The target was a HEPN domain-containing protein from Pseudomonadota, with this sequence: MYEKGRSFVMAGGLVKAYEGHRFVYLHLLCQGLECIGKALLLAHDYGKYEPILRKDFGHDLEVLVAEVDRNAGGPFLSSQSTSELKLLNAYYKRHMLRYGDAGDFNKESLQVCADHLHSDLVNCLTELNEIFATEKGDA

The starting binder was a nanobody, numbered sequentially along its chain: QLQLVESGGGLVQAGGSMRLSCAASGSIITYGMGWHRQAPGKQRELVAAIDDDQIYYDDSVKGRFTISRDNTKNTVYLQMNSLKVEDTAVYYCARRQERYVAAPLYWGQGTQVTVSS

Nothing was measured in a lab: every structure and outcome was a computer prediction.

The first trial made the change D58M in the binder's CDR2, where Asp58 had no steady contact with the target. It was computed to be unfavorable. The variant could not be placed reliably on the target, and the contacts offered no explanation.

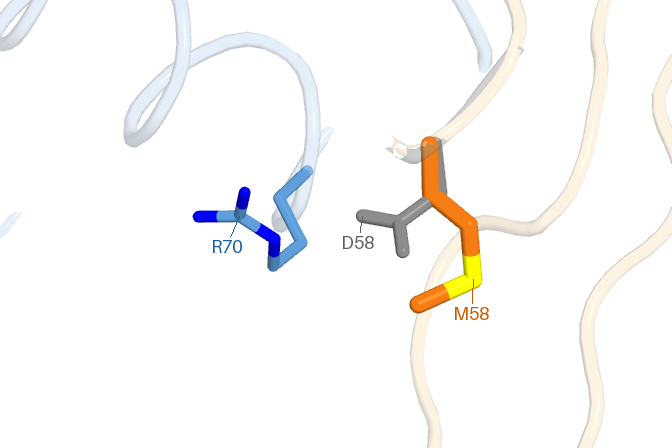
D58M is overlaid on the starting pose, with the old side chain gray, the new one orange and target Arg70 blue. Here and below, any dashes link polar atoms that lie close in one sampled model; the description keeps to bonds found in a majority of the models.

Next came D53N/E98Q/P104L. In CDR2, Asp53 hydrogen-bonded to target Ser79; in CDR3, Glu98 lay against the like-charged target Glu127, and Pro104 made no lasting contact. The variant was expected to be a weaker binder than the start, which remained the current lead. Its pose was uncertain, but any relief of charge repulsion was apparently outweighed.

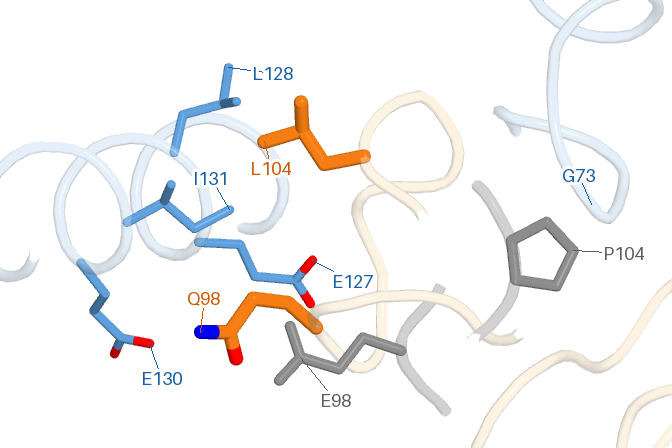
E98Q and P104L are shown with target Gly73, Glu127 and Ile131.

The third trial, Y56W, replaced a CDR2 tyrosine that rested on target Pro75. This was computed to be highly favorable, and the variant became the current lead. Trp56 kept the proline contact and also reached target Asp69 and Arg70, although binder Val101 lost its backbone hydrogen bond to target Glu127. The larger indole ring probably covered more of the surface where the target's helix gave way to a loop.

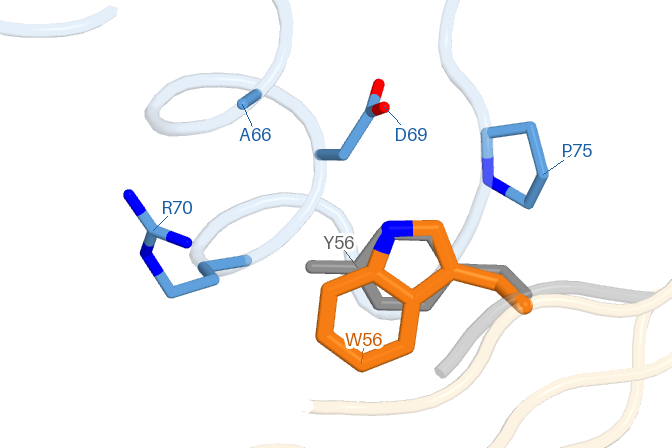
Y56W appears beside target Ala66, Asp69, Arg70 and Pro75.

With Trp56 in place, Y100K changed a CDR3 tyrosine that lay against target Phe76, Asn123, Cys124 and Glu127. The result was expected to be a much weaker binder. No dependable pose emerged. Lysine could in principle pair with Glu127, but a positive charge alone seemingly did not make up for the broad ring.

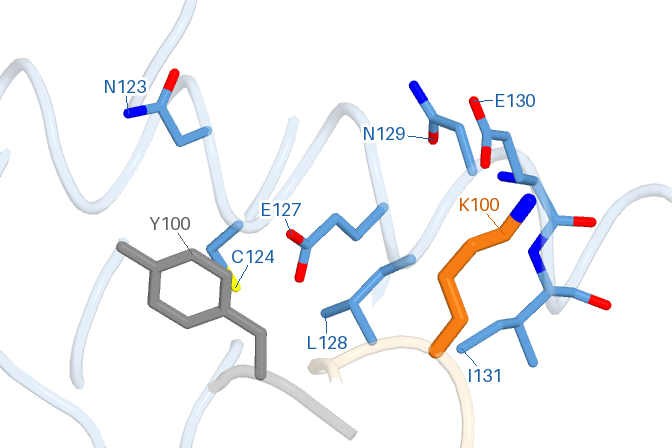
Y100K is overlaid on the earlier pose near target Asn123, Cys124 and Glu127.

The fifth trial, E98R/Y100R/A103F, replaced the same tyrosine, along with Glu98 near target Glu127 and Ala103, which grazed target Asn71 and Ala72. These CDR3 changes were computed to be strongly unfavorable. The complex was too uncertain to interpret, so the fault could have lain with either arginine, the bulky phenylalanine or their combination.

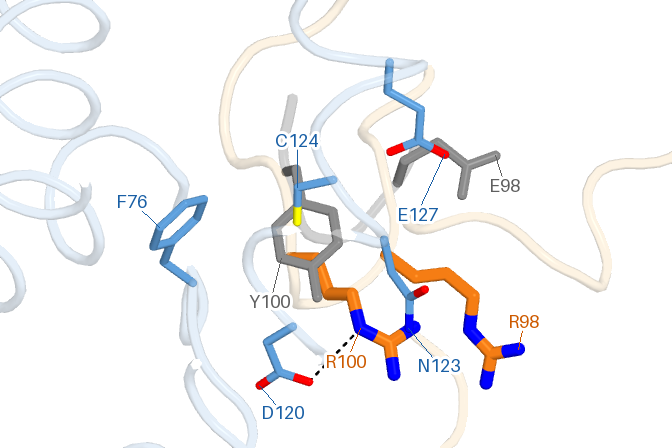
Y100R and E98R are shown with target Phe76, Asp120 and Glu127.

D53Q/R96K/R99D altered the binder's partner for target Ser79 and two CDR3 arginines. Arg96 hydrogen-bonded to the target backbone at Ala72 and Pro75, while Arg99 bonded to that of Pro75 and leaned on Phe76. A far weaker binder was expected. There was no trustworthy pose, but arginine can donate several hydrogen bonds to backbone carbonyls, which lysine would probably mimic poorly and aspartate not at all.

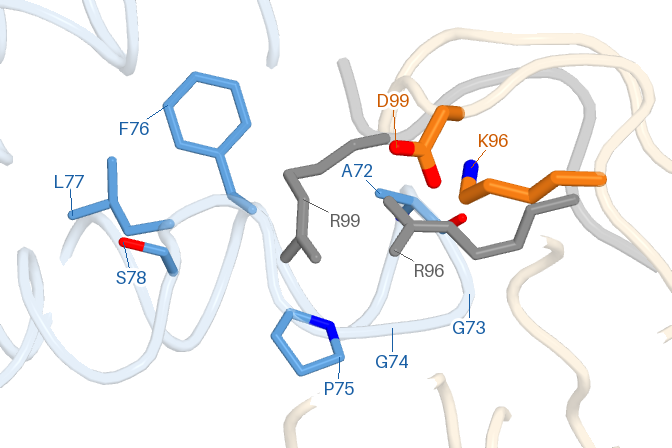
R96K and R99D are superimposed on the earlier pose along target Ala72 through Ser78.

The seventh trial was R96Q/A102L/A103V, all in CDR3. Arg96 held the target loop, Ala102 shared a backbone hydrogen bond with target Ala72, and Ala103 brushed the surface nearby. The set was computed to be very unfavorable, and its placement was unresolved. Glutamine may have fallen short of the loop, or the larger aliphatic groups may have crowded it.

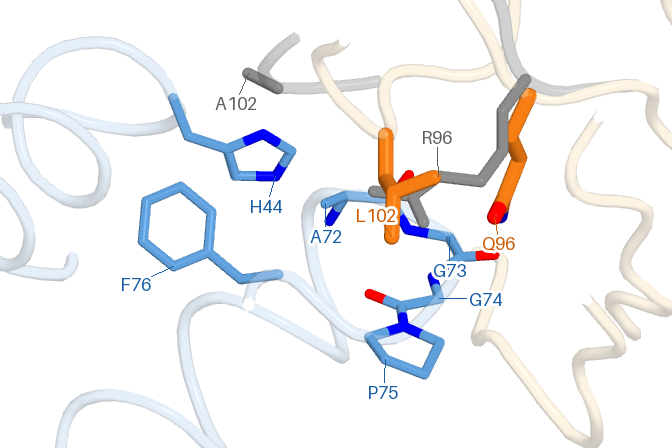
R96Q and A102L are laid over the earlier pose with target His44 and Ala72 through Phe76.

In D53N/R96Y/P104R, the hydrogen-bonding Asp53 and Arg96 changed together with Pro104, which in the current lead sat against target Ala72 and Gly73. This variant was expected to bind much more weakly. It had no clear pose, and with several contacts disturbed at once, no single change could be blamed.

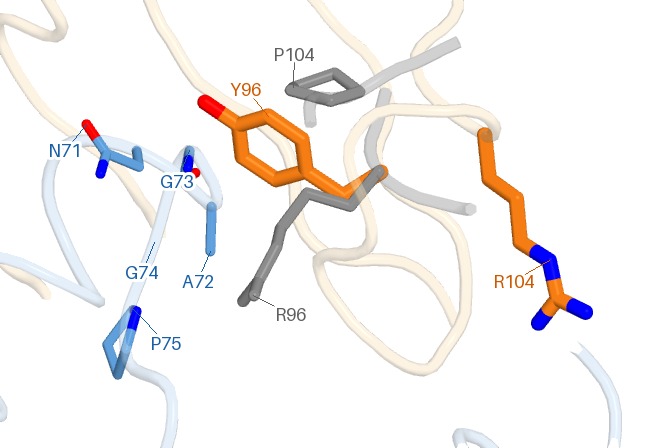
R96Y and P104R are overlaid on the earlier pose beside target Asn71 through Pro75.

The ninth trial, D53G/W56L/R99K, involved Asp53 at target Ser79, Trp56 across target Asp69, Arg70 and Pro75, and Arg99 at target Pro75 and Phe76. The computed effect was heavily unfavorable. New contacts could not be assigned, though each replacement was smaller, suggesting lost packing and hydrogen bonding.

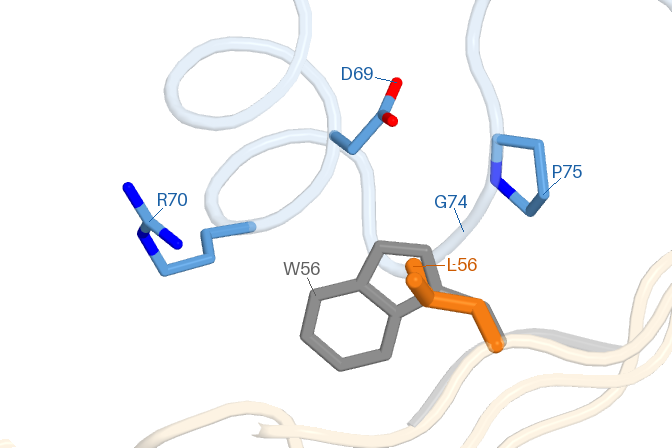
W56L is set on the earlier pose with target Asp69, Arg70, Gly74 and Pro75.

A49H/D53T/Q54F fell entirely within CDR2. Ala49 skimmed target Gly73 through Pro75, Asp53 bonded to target Ser79, and Gln54 touched target Pro75 and Ser79 while hydrogen-bonding to the backbone of Leu77. The variant was expected to be a far weaker binder. Its geometry was unreliable, but a phenylalanine side chain cannot form glutamine's hydrogen bond, which may have contributed.

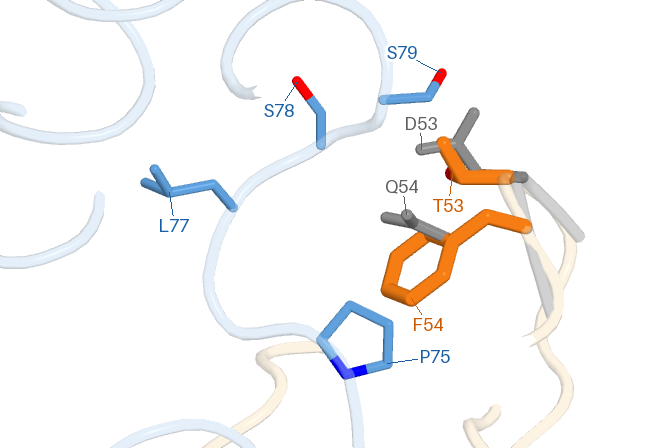
Q54F and D53T are overlaid on the earlier pose near target Pro75, Leu77 and Ser79.

The eleventh trial, R96I/E98Q/Y100N, exchanged the binder's arginine on the target loop, its glutamate near target Glu127 and its tyrosine on target Phe76. Together these were computed to be strongly unfavorable. No convincing arrangement was found; losing the arginine and the ring plausibly cost more than removing a negative charge could repay.

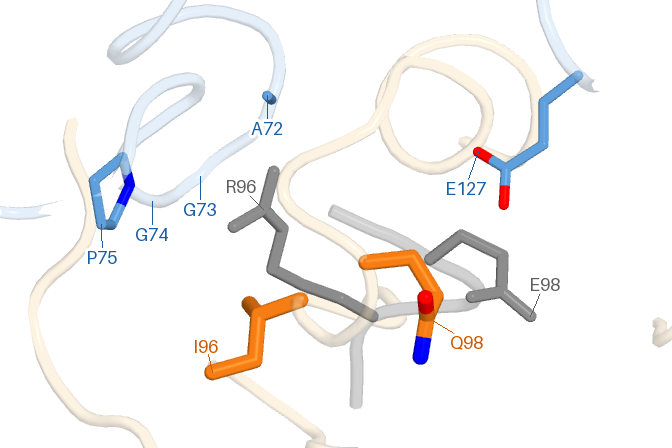
R96I and E98Q appear with target Ala72 through Pro75 and Glu127.

Then came D58S/Y100F/A102S. Asp58 lightly touched target Arg70, Tyr100 lay between target Phe76 and the helix bearing Glu127, and the Ala102 backbone bonded to target Ala72. Binding was expected to be much weaker. The pose was undetermined, and the old contacts did not explain so large an effect from such modest substitutions.

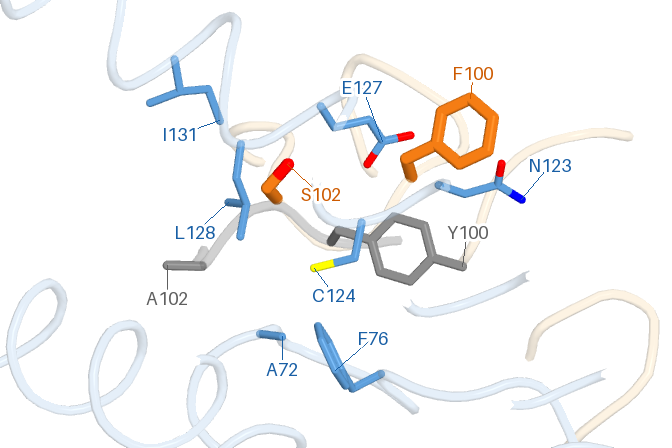
Y100F and A102S are superimposed on the earlier pose with target Ala72, Phe76 and Glu127.

The thirteenth trial, A49D/R99G/Y100H, changed Ala49 at the edge of the target loop, plus Arg99 and Tyr100, which both contacted target Phe76. It was computed to be very unfavorable, with no reliable placement. Reduced packing on Phe76 was one possible cause, and a partly buried aspartate another.

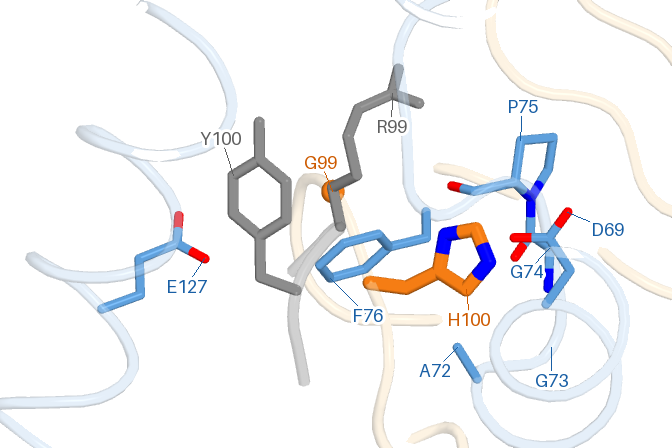
Y100H and R99G are laid over the earlier pose near target Pro75, Phe76 and Glu127.

R96Y was then tried alone, replacing the arginine that lay along target Ala72, Gly73 and Gly74 and bonded to the backbone there. The variant was expected to be a much weaker binder. Although its pose was uncertain, this trial isolated position 96. Arginine's reach and multiple hydrogen-bond donors probably mattered, consistent with the variants carrying lysine, glutamine or isoleucine there.

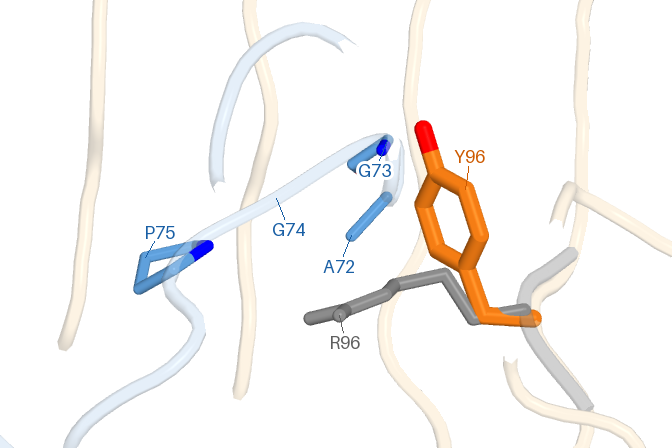
R96Y is overlaid on the earlier pose beside target Ala72 through Pro75.

The fifteenth trial was Y100R/A102G/P104E. Tyr100 had contacted target Phe76, Asn123, Cys124 and Glu127, Ala102 had bonded to target Ala72, and Pro104 had rested on target Ala72 and Gly73. The combination was computed to be favorable and became the current lead.

Arg100 formed a salt bridge with target Glu127, which also took hydrogen bonds from the backbones of binder Val101 and Gly102. Glu104 had no steady partner. Binder Val101 took over from Arg96 in packing against target Ala72, and Arg96 gained a bond to the backbone of target Gly74. CDR3 seemed to have resettled around Glu127. Since lysine alone, and arginine in other company, had fared badly at position 100, any benefit probably depended on the neighboring residues.

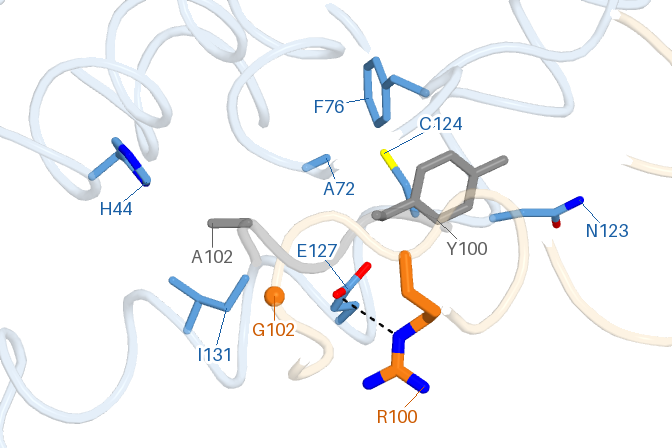
Y100R and A102G are shown with target Ala72, Phe76, Cys124 and Glu127.

G102A next restored alanine where the binder's glycine bonded through its backbone to target Glu127. The change was computed to be about neutral, so the current lead kept glycine. Ala102 made the same bond, though binder Val101 lost its contact with target Ala72. A backbone interaction presumably cared little about an added methyl group.

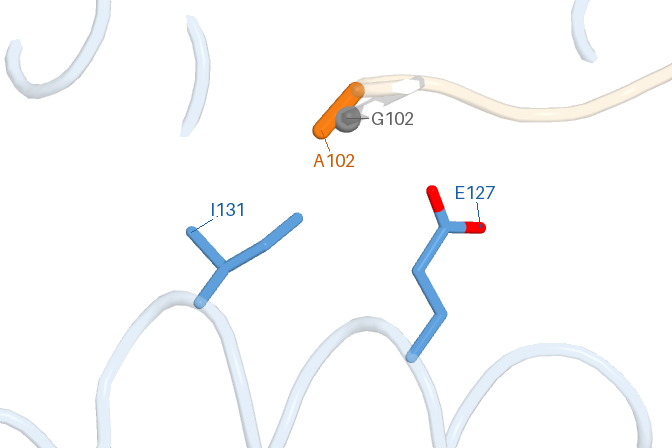
G102A appears beside target Glu127 and Ile131.

The seventeenth trial, G32V/G102A/E104P, joined that same change to replacements of Gly32 in CDR1 and Glu104 in CDR3, neither in steady contact with the target. This variant was expected to be a stronger binder, and it became the current lead.

Val32 just reached target Gly73 through Pro75, Ala102 kept the bond to target Glu127, and Pro104 had no lasting contact. Binder Leu105 gained packing against target Gly73, while Arg96 let go of target Gly74 and Arg99 of target Phe76. With G102A neutral alone, the gain likely involved valine filling space or proline stiffening CDR3, but neither was tested separately.

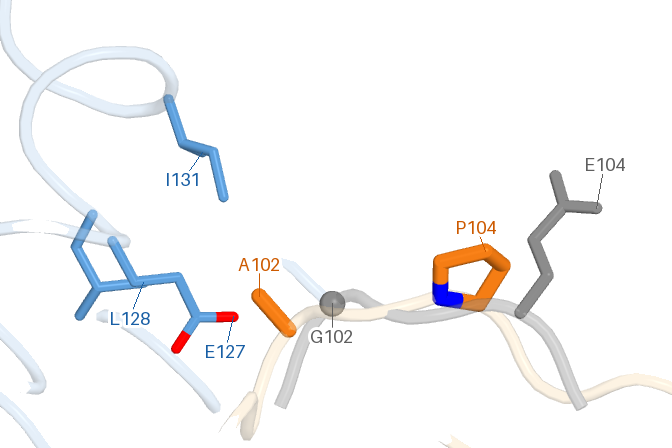
G102A and E104P are shown with target Glu127, Leu128 and Ile131.

In W56L/A102P/P104K, the outgoing Trp56 covered target Asp69, Arg70 and Pro75 and by now also hydrogen-bonded to Asp69. Ala102 bonded to target Glu127, and Pro104 had no steady partner. The changes were computed to be unfavorable and were not kept.

Leu56 touched target Asp69, Gly74 and Pro75 but lost Arg70 and the hydrogen bond. Pro102, lacking an amide hydrogen, gave up the Glu127 bond and lay against target Ile131, while Lys104 found no partner. Those losses probably outweighed the new links from binder Arg96, Arg100 and Ala103 to target Gly74, Asp120 and Ala72, respectively.

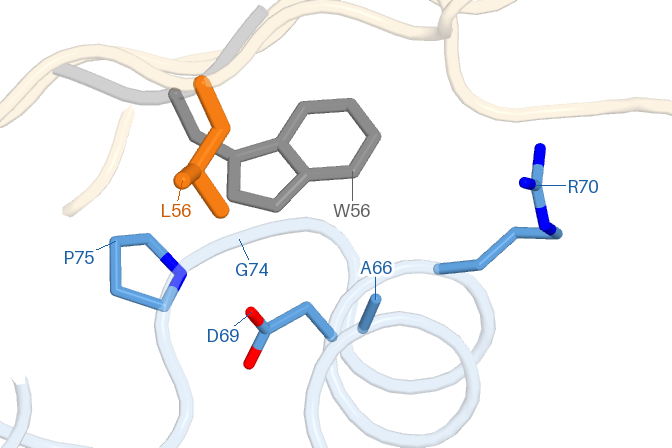
W56L appears with target Asp69, Arg70, Gly74 and Pro75.

The best design overall came from the seventeenth trial: QLQLVESGGGLVQAGGSMRLSCAASGSIITYVMGWHRQAPGKQRELVAAIDDDQIWYDDSVKGRFTISRDNTKNTVYLQMNSLKVEDTAVYYCARRQERRVAAPLYWGQGTQVTVSS

It differed from the start by G32V/Y56W/Y100R and was expected to be a far stronger binder, with moderate confidence in its predicted interface.

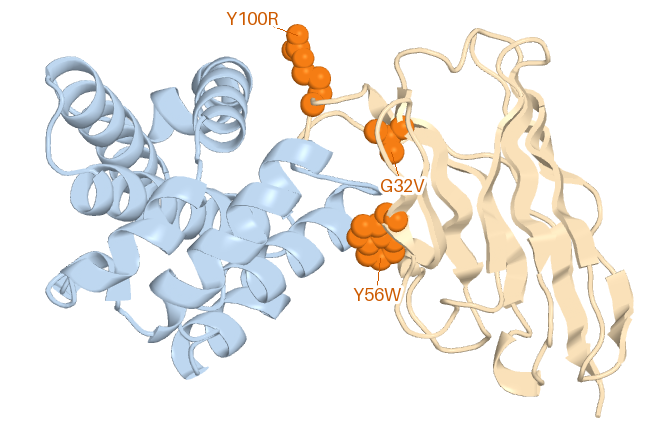
The whole final complex is shown with the target pale blue, the binder pale orange and the side chains that differ from the start as orange spheres.

The predictions favored a binder that held two neighboring parts of this target, the stretch from Asp69 to Ser79 and the helix carrying Glu127. On the first, the clearest preferences were a broad, hydrogen-bonding tryptophan at binder position 56 and an arginine at 96 to engage the target backbone. Binder Asp53 and Gln54 added polar contacts to target Ser79 and Leu77, though neither was changed alone. Binder Leu46 and Leu105 packed around target Gly73, with Val32 close by.

At target Glu127, the favored arrangement combined binder Arg100 with backbone hydrogen bonds from Val101 and a small residue, glycine or alanine, at 102. Val101 also supplied hydrophobic contact with target Leu40 and Phe76. Position 100 was sensitive to context: every variant that replaced its tyrosine ranked far lower, except when arginine arrived with changes at 102 and 104.

The predictions argued most directly against tyrosine at 96 and a lone lysine substitution at 100. Less directly, because those changes came in groups, they discouraged other replacements of Arg96, substitutions at Asp53 or Arg99, shrinking Trp56 to leucine, and putting proline at 102, where the backbone donated a hydrogen bond.